Shaping a minibinder against a glutaredoxin family protein

The target is a glutaredoxin family protein, or possibly one domain of it, from a Candidatus Saccharibacteria bacterium.

Target sequence: MTTLYSSPDCAYCHMVREYLKKKKVHFKEYDISDNPKAFNWVKENAPVIATPVVDIDGKIIVGFDRQKIDAALAR

Starting binder, 92 residues: SKKELKEVKEKFKKQVEEGLKEELKEFELEMKPEKKNPYPGVLVVRAIVKLKGKEPGKDTFDVYIPPKVDEKYVKALIDLLRLMIKEIRENQ

This is the structural model for those sequences.
């Protein structure tokens, strides 16, 4: 399961979203500014509370990091 | 408490700028507070990174600054900003 944690008007969140669509990845998306559970998840699991954060089958990727996204998807 | 959060933000910003001082010879970093703060005790800032002399793009993301920020948090943000800078360089 792939999950995108995002915020409003976040350009790099848009880039991740479009990259996942291009790769034809099925994913869920949560706005951490409007979802306390999603906010707390990022707080507990990421090294910085920032967006975007991508969770690909438990691999946590902060920012638009194509190399890490591709590696997680290849597993 | 708004005054204390502002002071924390300014100290945090200075730490981040010091860690990026080489990159900031070529790039500009701006950290703007967001008006809406949905969570108590957390300051939301928008970080904007751009090449000097270029029009500002939409290279932005949100960072949440908790009341206590340690050295590991600052390092994690610096690493994220360096990733963004790499992405900007590759898309020039």
């Amino acid at each position: 399961m792939t999950t995108l944690y995002s915020s409003p008007d976040c350009a790099y969140c848009h880039m991740v979203r479009e990259y996942l669509k291009k790769k034809k990845v099925h994913f869920k998306e949560y706005d951490i500014s409007d979802n306390p559970k999603a906010f707390n998840w990022v707080k507990e699991n990421a090294p910085v509370i920032a967006t975007p954060v991508v969770d690909i089958d438990g691999k946590i990727i902060v920012g638009f990091d194509r190399q890490k996204i591709d590696a997680a998807l290849a597993r | 408490s708004k005054k204390e959060l502002k002071e924390v933000k300014e100290k945090f910003k200075k730490q981040v700028e010091e860690g990026l001082k080489e990159e900031l010879k070529e790039f500009e970093l701006e950290m703007k507070p967001e008006k809406k703060n949905p969570y108590p005790g957390v300051l939301v800032v928008r970080a904007i990174v751009k090449l000097k002399g270029k029009e500002p793009g939409k290279d932005t993301f949100d960072v949440y600054i908790p009341p206590k920020v340690d050295e590991k948090y600052v390092k994690a943000l610096i690493d994220l900003l360096r990733l963004m800078i790499k992405e900007i360089r590759e898309n020039q």

The site on the target spans the loops at Ser7 to Cys10, Ile32 to Asn35 and Pro47 to Pro52, the stretch from Val62 to Arg66, and helical residues including Ala11, Tyr12 and Phe39. All structures and binding effects described here are computed predictions, not laboratory measurements. Each candidate carries mutations in the binder and is compared with the baseline, the best design so far.

Problem 1. Leu80, in the binder's second helix, rests against target Val62, while Lys86 grazes target Gln67. What does L80K/K86A do?

Solution. Predicted affinity is lower, so the baseline stays. Lys80 still meets target Val62 but lies near target Lys68, and Ala86 makes no lasting contact. Repulsion between the lysines may contribute, though neither mutation is isolated.

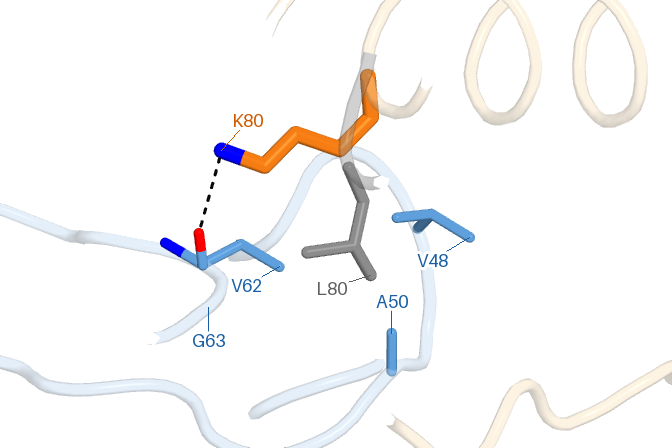
L80K near target Val48, Ala50, Val62 and Gly63, with the old side chain gray, the new one orange and target residues blue. Dashes in these pictures mark polar contacts in a single prediction; only those that persist from model to model count as bonds in the text.

Problem 2. On the same helix, Tyr73 lies against target Val48 and Ile49 and hydrogen-bonds to the latter's backbone. Leu80 touches target Val62. How does Y73W/L80Q fare?

Solution. It underperforms in silico and is dropped. Trp73 keeps only target Val48, while Gln80 adds a hydrogen bond to the target Val62 backbone. That bond may not repay the greasy surface given up at both positions.

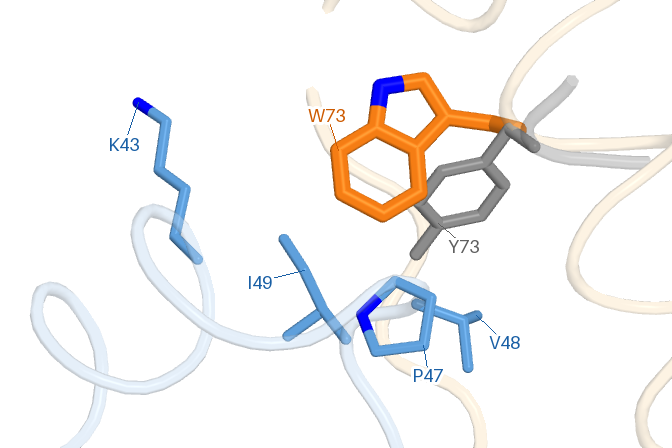
Y73W beside target Pro47, Val48 and Ile49.

Problem 3. The binder's loop residue Tyr39 hydrogen-bonds to the backbone of target Ile32 and Asn35 and touches target Ser33, Pro36 and Phe39. Binder Lys58 skims target Ala11, and binder Glu87 forms a salt bridge with target Arg66. What follows from Y39N/K58S/E87D?

Solution. The predicted effect is negative, and the baseline stands. Asn39 retains only target Phe39, Ser58 remains marginal, and Asp87 loses the salt bridge. Asparagine is probably too short to replace the tyrosine, but the blame cannot be apportioned.

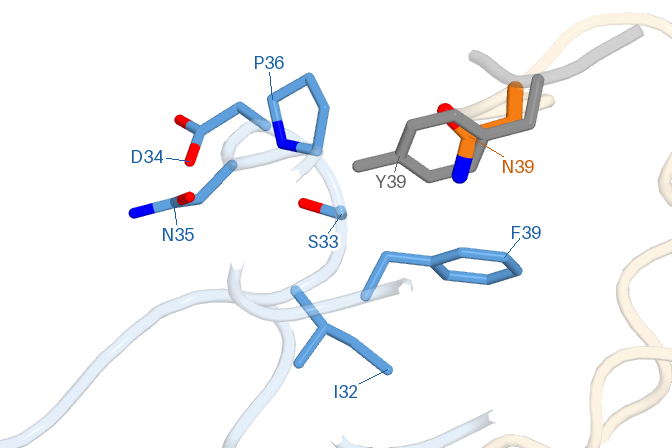
Y39N with target Ile32, Ser33, Asn35, Pro36 and Phe39.

Problem 4. Asp59, in the binder's third strand, leans on target Tyr12. What is the effect of D59T?

Solution. Predicted affinity is much higher, and this becomes the baseline. Thr59 keeps that contact, while binder Thr60 gains hydrogen bonds to the backbone of target Asp9 and Ala11. Threonine is uncharged and suits strands, so it plausibly settles this segment against the target.

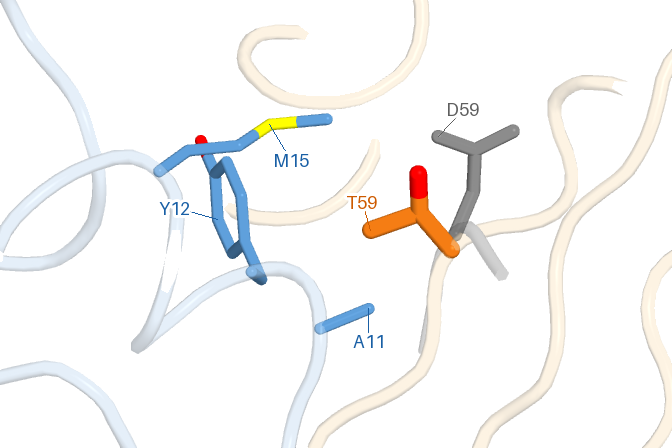
D59T beside target Ala11, Tyr12 and Met15.

Problem 5. The binder's strand residue Tyr64 nestles against target Ile32, Phe39 and Ile49, pairing backbones with the last. Binder Glu87 meets target Phe64 and Arg66. How does Y64F/E87D compare?

Solution. The predicted effect is neutral, so the baseline is kept. The new phenylalanine preserves the tyrosine's contacts and adds target Ser33, and Asp87 holds the salt bridge. The hydroxyl appears dispensable.

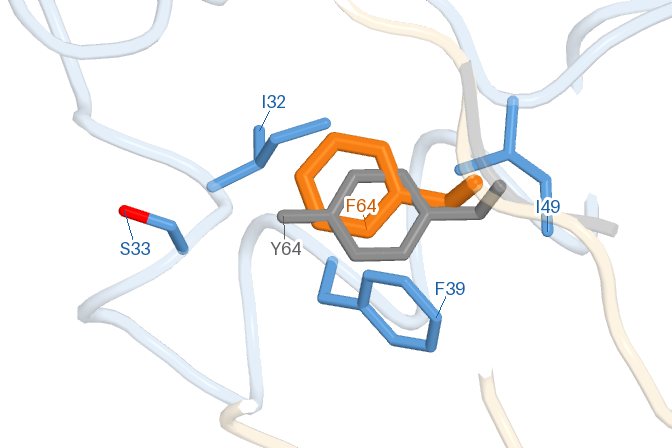
Y64F among target Ile32, Ser33, Phe39 and Ile49.

Problem 6. Binder Pro56 sits in a loop without lasting target contact. Strand residue Asp62 hydrogen-bonds to target Ser7 and pairs backbones with target Thr51, and binder Tyr64 sits as before. What does P56E/D62N/Y64F do?

Solution. The calculation favors it, and all three mutations carry forward. Asn62 adds a hydrogen bond to the target Pro8 backbone, binder Phe64 again reaches target Ser33, and Glu56 stays clear. An amide can donate a bond that aspartate cannot, making D62N a plausible but unproven source of the gain.

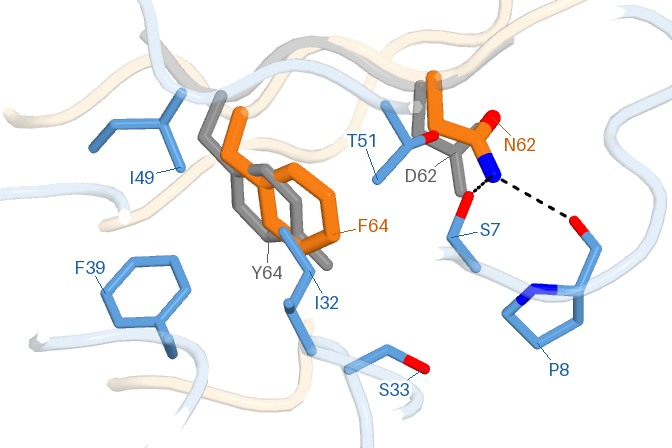
Y64F and D62N with target Ser7, Pro8, Ile32, Phe39, Ile49 and Thr51.

Problem 7. Along the binder's second helix, Ala76 touches target Pro47 and Val48, Leu77 brushes target Val48, and Leu80 meets target Val62. What happens with A76V/L77P/L80F?

Solution. It is strongly disfavored by the calculation and discarded. The binder cannot be placed reliably, so new contacts are unknown. Proline may break the helix, and the larger neighbors may crowd the interface.

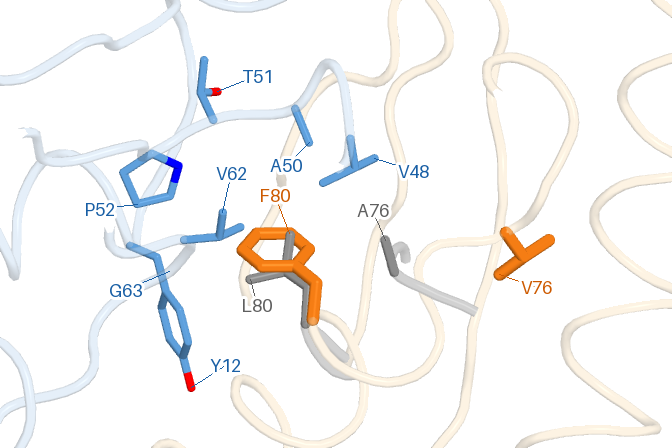
L80F and A76V near target Tyr12, Val48, Ala50 and Val62.

Problem 8. Binder Phe64 contacts target Ile32, Ser33, Phe39 and Ile49. What is the effect of F64L?

Solution. Predicted affinity is much lower, so phenylalanine stays. Leu64 keeps the backbone pairing but no longer reaches target Ile32 or Ser33, and binder Asn62 loses its bond to target Pro8. This hollow seems to need a broad ring.

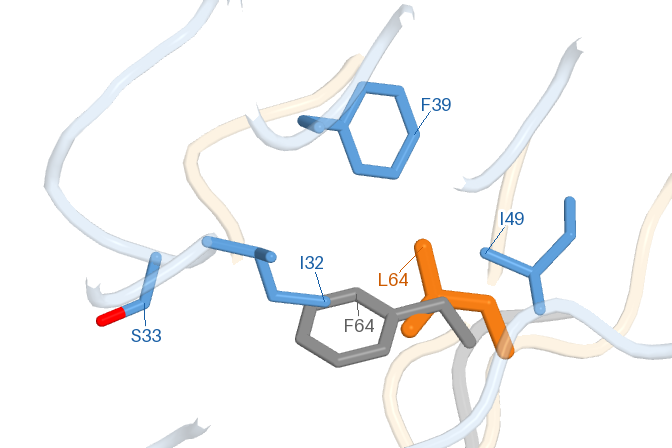
F64L among target Ile32, Ser33, Phe39 and Ile49.

Problem 9. In the binder's third strand, Thr60 hydrogen-bonds to the backbone of target Asp9, Ala11 and Tyr12, and Phe61 lies against target Tyr12 and Ala50. How does T60S/F61I fare?

Solution. It outperforms in silico and becomes the baseline. Ser60 keeps the bonds to target Ala11 and Tyr12, Ile61 trades target Ala50 for Thr51, and binder Thr59 now bonds to the target Tyr12 backbone. The smaller pair may seat the strand better, though their shares are unknown.

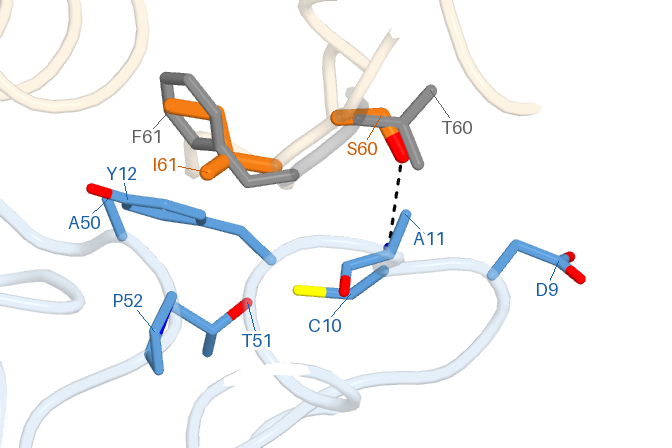
T60S and F61I with target Asp9, Ala11, Tyr12, Ala50 and Thr51.

Problem 10. Binder Glu87 now touches target Tyr12, Met15 and Phe64 besides pairing with target Arg66. What does E87D do alone?

Solution. Predicted affinity is essentially unchanged, and Glu87 remains. Asp87 gives up the salt bridge and engages only target Tyr12, now with a hydrogen bond. Either that compensates or the bridge is worth little.

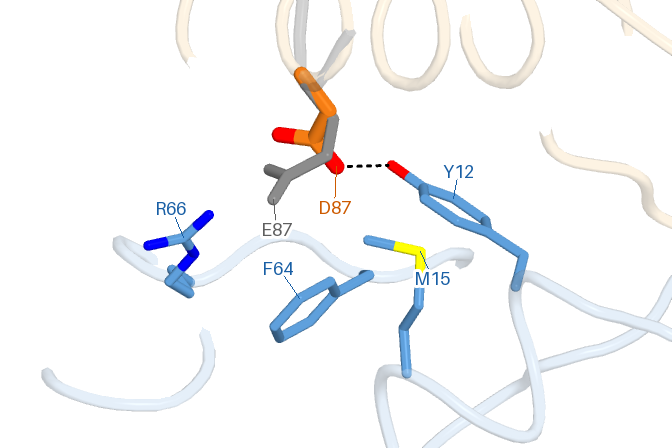
E87D near target Tyr12, Met15, Phe64 and Arg66.

Problem 11. Phe12, in the binder's first helix, has no persistent contact with the target. What follows from F12L?

Solution. The predicted effect is positive, and the mutation is kept. Leu12 also stays off the target. Elsewhere, binder Phe64 gains target Ser7 and binder Tyr73 loses its hydrogen bond. These contacts do not explain the gain, which may arise within the binder's fold.

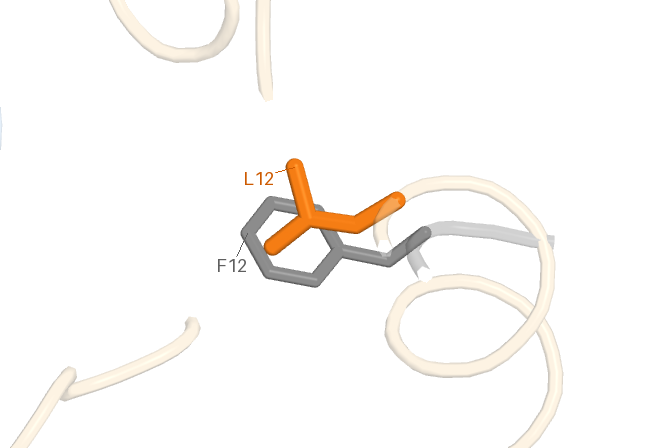
F12L, with no target residue near enough to be drawn.

Problem 12. Binder Leu80 now rests against target Tyr12 and Val62. How does L80W compare?

Solution. It underperforms badly in silico and is rejected. Trp80 spreads over target Val48, Ala50 to Pro52, Val62 and Gly63, but binder Thr59 loses its bond to target Tyr12, and binder Ser60 its bonds to target Ala11. Despite touching more, the rigid ring probably wedges the interface out of shape.

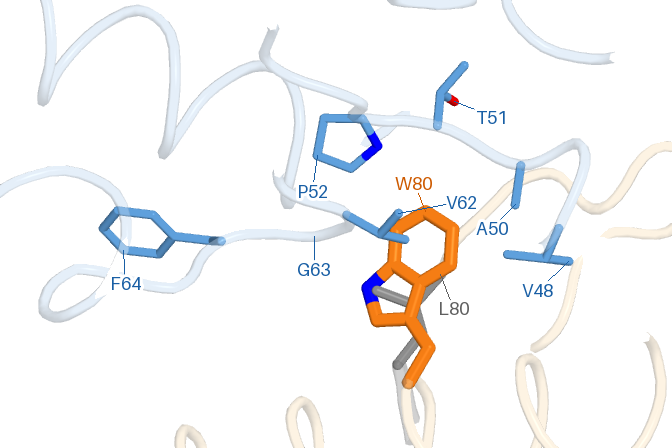
L80W against target Val48, Ala50, Thr51, Pro52, Val62 and Gly63.

Problem 13. Binder Ser60 bonds to the backbone of target Ala11 and Tyr12, binder Ile61 touches target Tyr12 and Thr51, and binder Leu77 skims target Val48. What does S60N/I61V/L77W do?

Solution. Predicted affinity is far lower, and the baseline holds. Asn60 loses backbone pairing with target Ala11 but bonds to the backbone of target Asp9 and Ala11 through its side chain. Val61 and Trp77 keep their predecessors' partners. Such modest contact changes hardly explain the drop, so strain within the binder is possible.

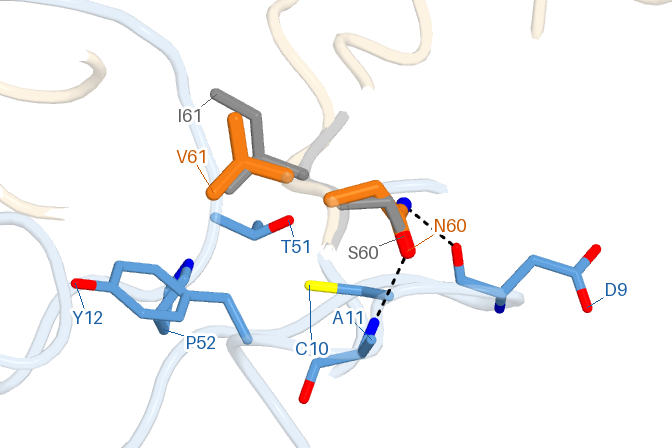
S60N and I61V with target Asp9, Ala11, Tyr12 and Thr51.

Problem 14. Binder Ile61 meets target Tyr12 and Thr51, and binder Tyr73 covers target Val48 and Ile49. What happens with I61Y/Y73M?

Solution. The predicted effect is strongly negative, so neither is kept. Tyr61 leaves target Thr51 for Pro52 and Gly63 and bonds to the target Phe64 backbone. Met73 misses target Ile49, and binder Ser60 loses its bonds to target Ala11. A displaced strand or the thinner coverage at position 73 could be responsible.

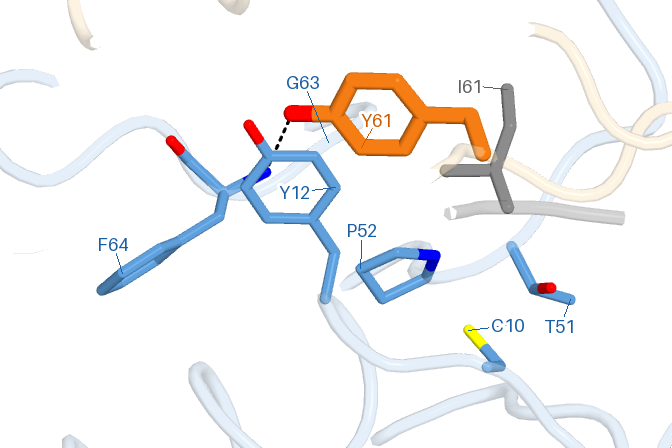
I61Y with target Tyr12, Thr51, Pro52, Gly63 and Phe64.

Problem 15. Binder Thr59 bonds to the target Tyr12 backbone. Binder Ile61 and Leu80 also touch that residue, along with target Thr51 and Val62 respectively. How does T59R/I61F/L80R fare?

Solution. The calculation shows no clear preference, and the baseline stays. Arg59 lies against target Tyr12, Phe61 against target Ala50, and Arg80 against target Val62 and Gly63. Binder Ser60 loses its hydrogen bonds, while binder Arg46 and Glu87 gain bonds to target Asp9 and Tyr12 respectively. These changes may cancel, and a flexible charged side chain appears tolerable at position 80 in this combination.

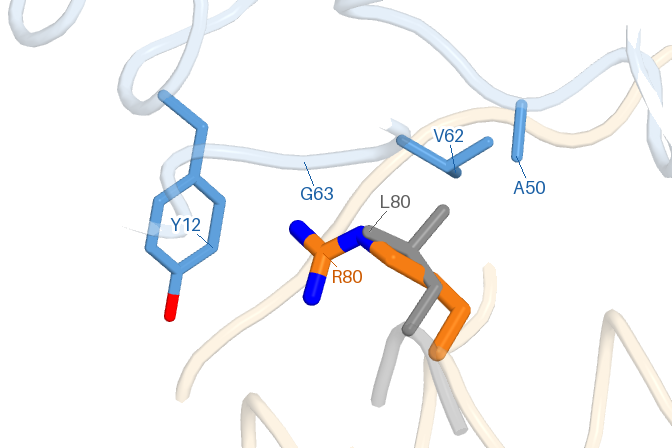
L80R near target Tyr12, Ala50, Val62 and Gly63.

Problem 16. Binder Glu87 contacts target Tyr12, Met15, Phe64 and Arg66. What is the effect of E87M?

Solution. It performs about equally in silico and is not adopted. Met87 keeps target Tyr12 and Met15 but cannot form a salt bridge, again suggesting that the charge pair is optional.

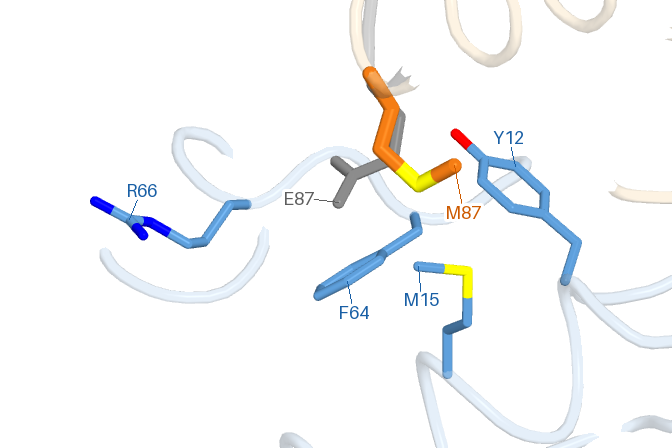
E87M near target Tyr12, Met15, Phe64 and Arg66.

Problem 17. Binder Phe64 touches target Ser7, Ile32, Ser33, Phe39 and Ile49. What does F64V do?

Solution. It is disfavored by the calculation, so phenylalanine remains. Val64 keeps the backbone pairing but reaches only target Phe39 and Ile49. Like leucine, it probably underfills the hollow.

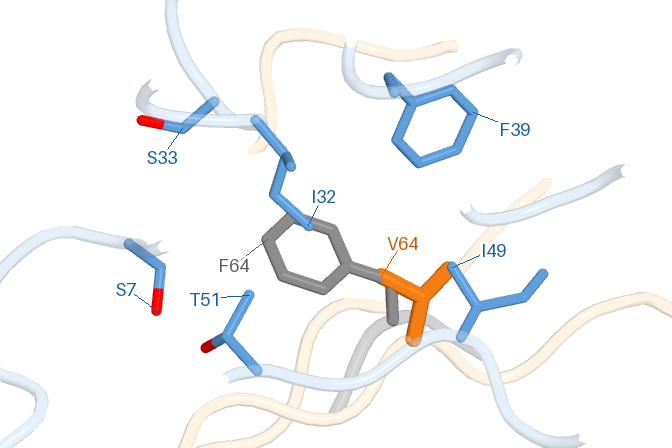
F64V among target Ser7, Ile32, Ser33, Phe39 and Ile49.

The best design is candidate 11, carrying F12L/P56E/D59T/T60S/F61I/D62N/Y64F. Its predicted affinity is far higher than that of the starting binder, and its interface is modelled with confidence.

Final sequence: SKKELKEVKEKLKKQVEEGLKEELKEFELEMKPEKKNPYPGVLVVRAIVKLKGKEEGKTSINVFIPPKVDEKYVKALIDLLRLMIKEIRENQ

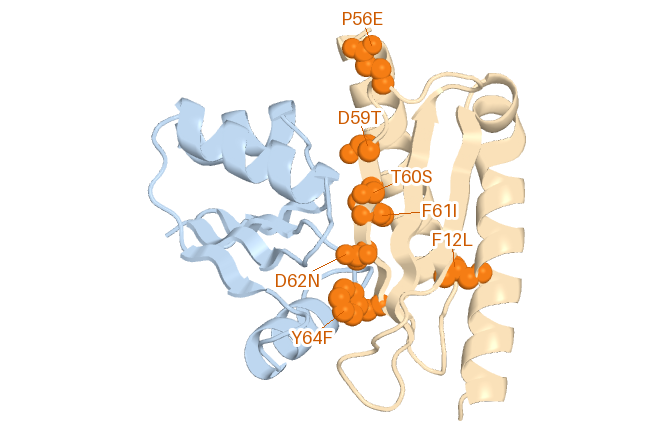
The final complex, with the target pale blue, the binder pale orange and side chains that differ from the start as orange spheres.

The predictions favor a binder strand that pairs with the target's backbone at Ala11, Tyr12, Ile49 and Thr51. They prefer threonine to aspartate at binder position 59 and support serine at 60, isoleucine at 61 and asparagine at 62, though those three arrived in combinations. Binder position 64 wants an aromatic ring against target Ile32, Phe39 and Ile49, where leucine and valine fall short.

Around that strand, the predictions favor keeping binder Tyr39 against the target's Ile32 to Phe39 stretch, binder Tyr73 and Ala76 against target Val48, and binder Leu80 against target Val62, although only position 80 among these was changed alone. Binder position 87 accepts glutamate, aspartate or methionine. The calculations argue against bulky rings at binder position 80 and, less directly, against proline within the contacting helix.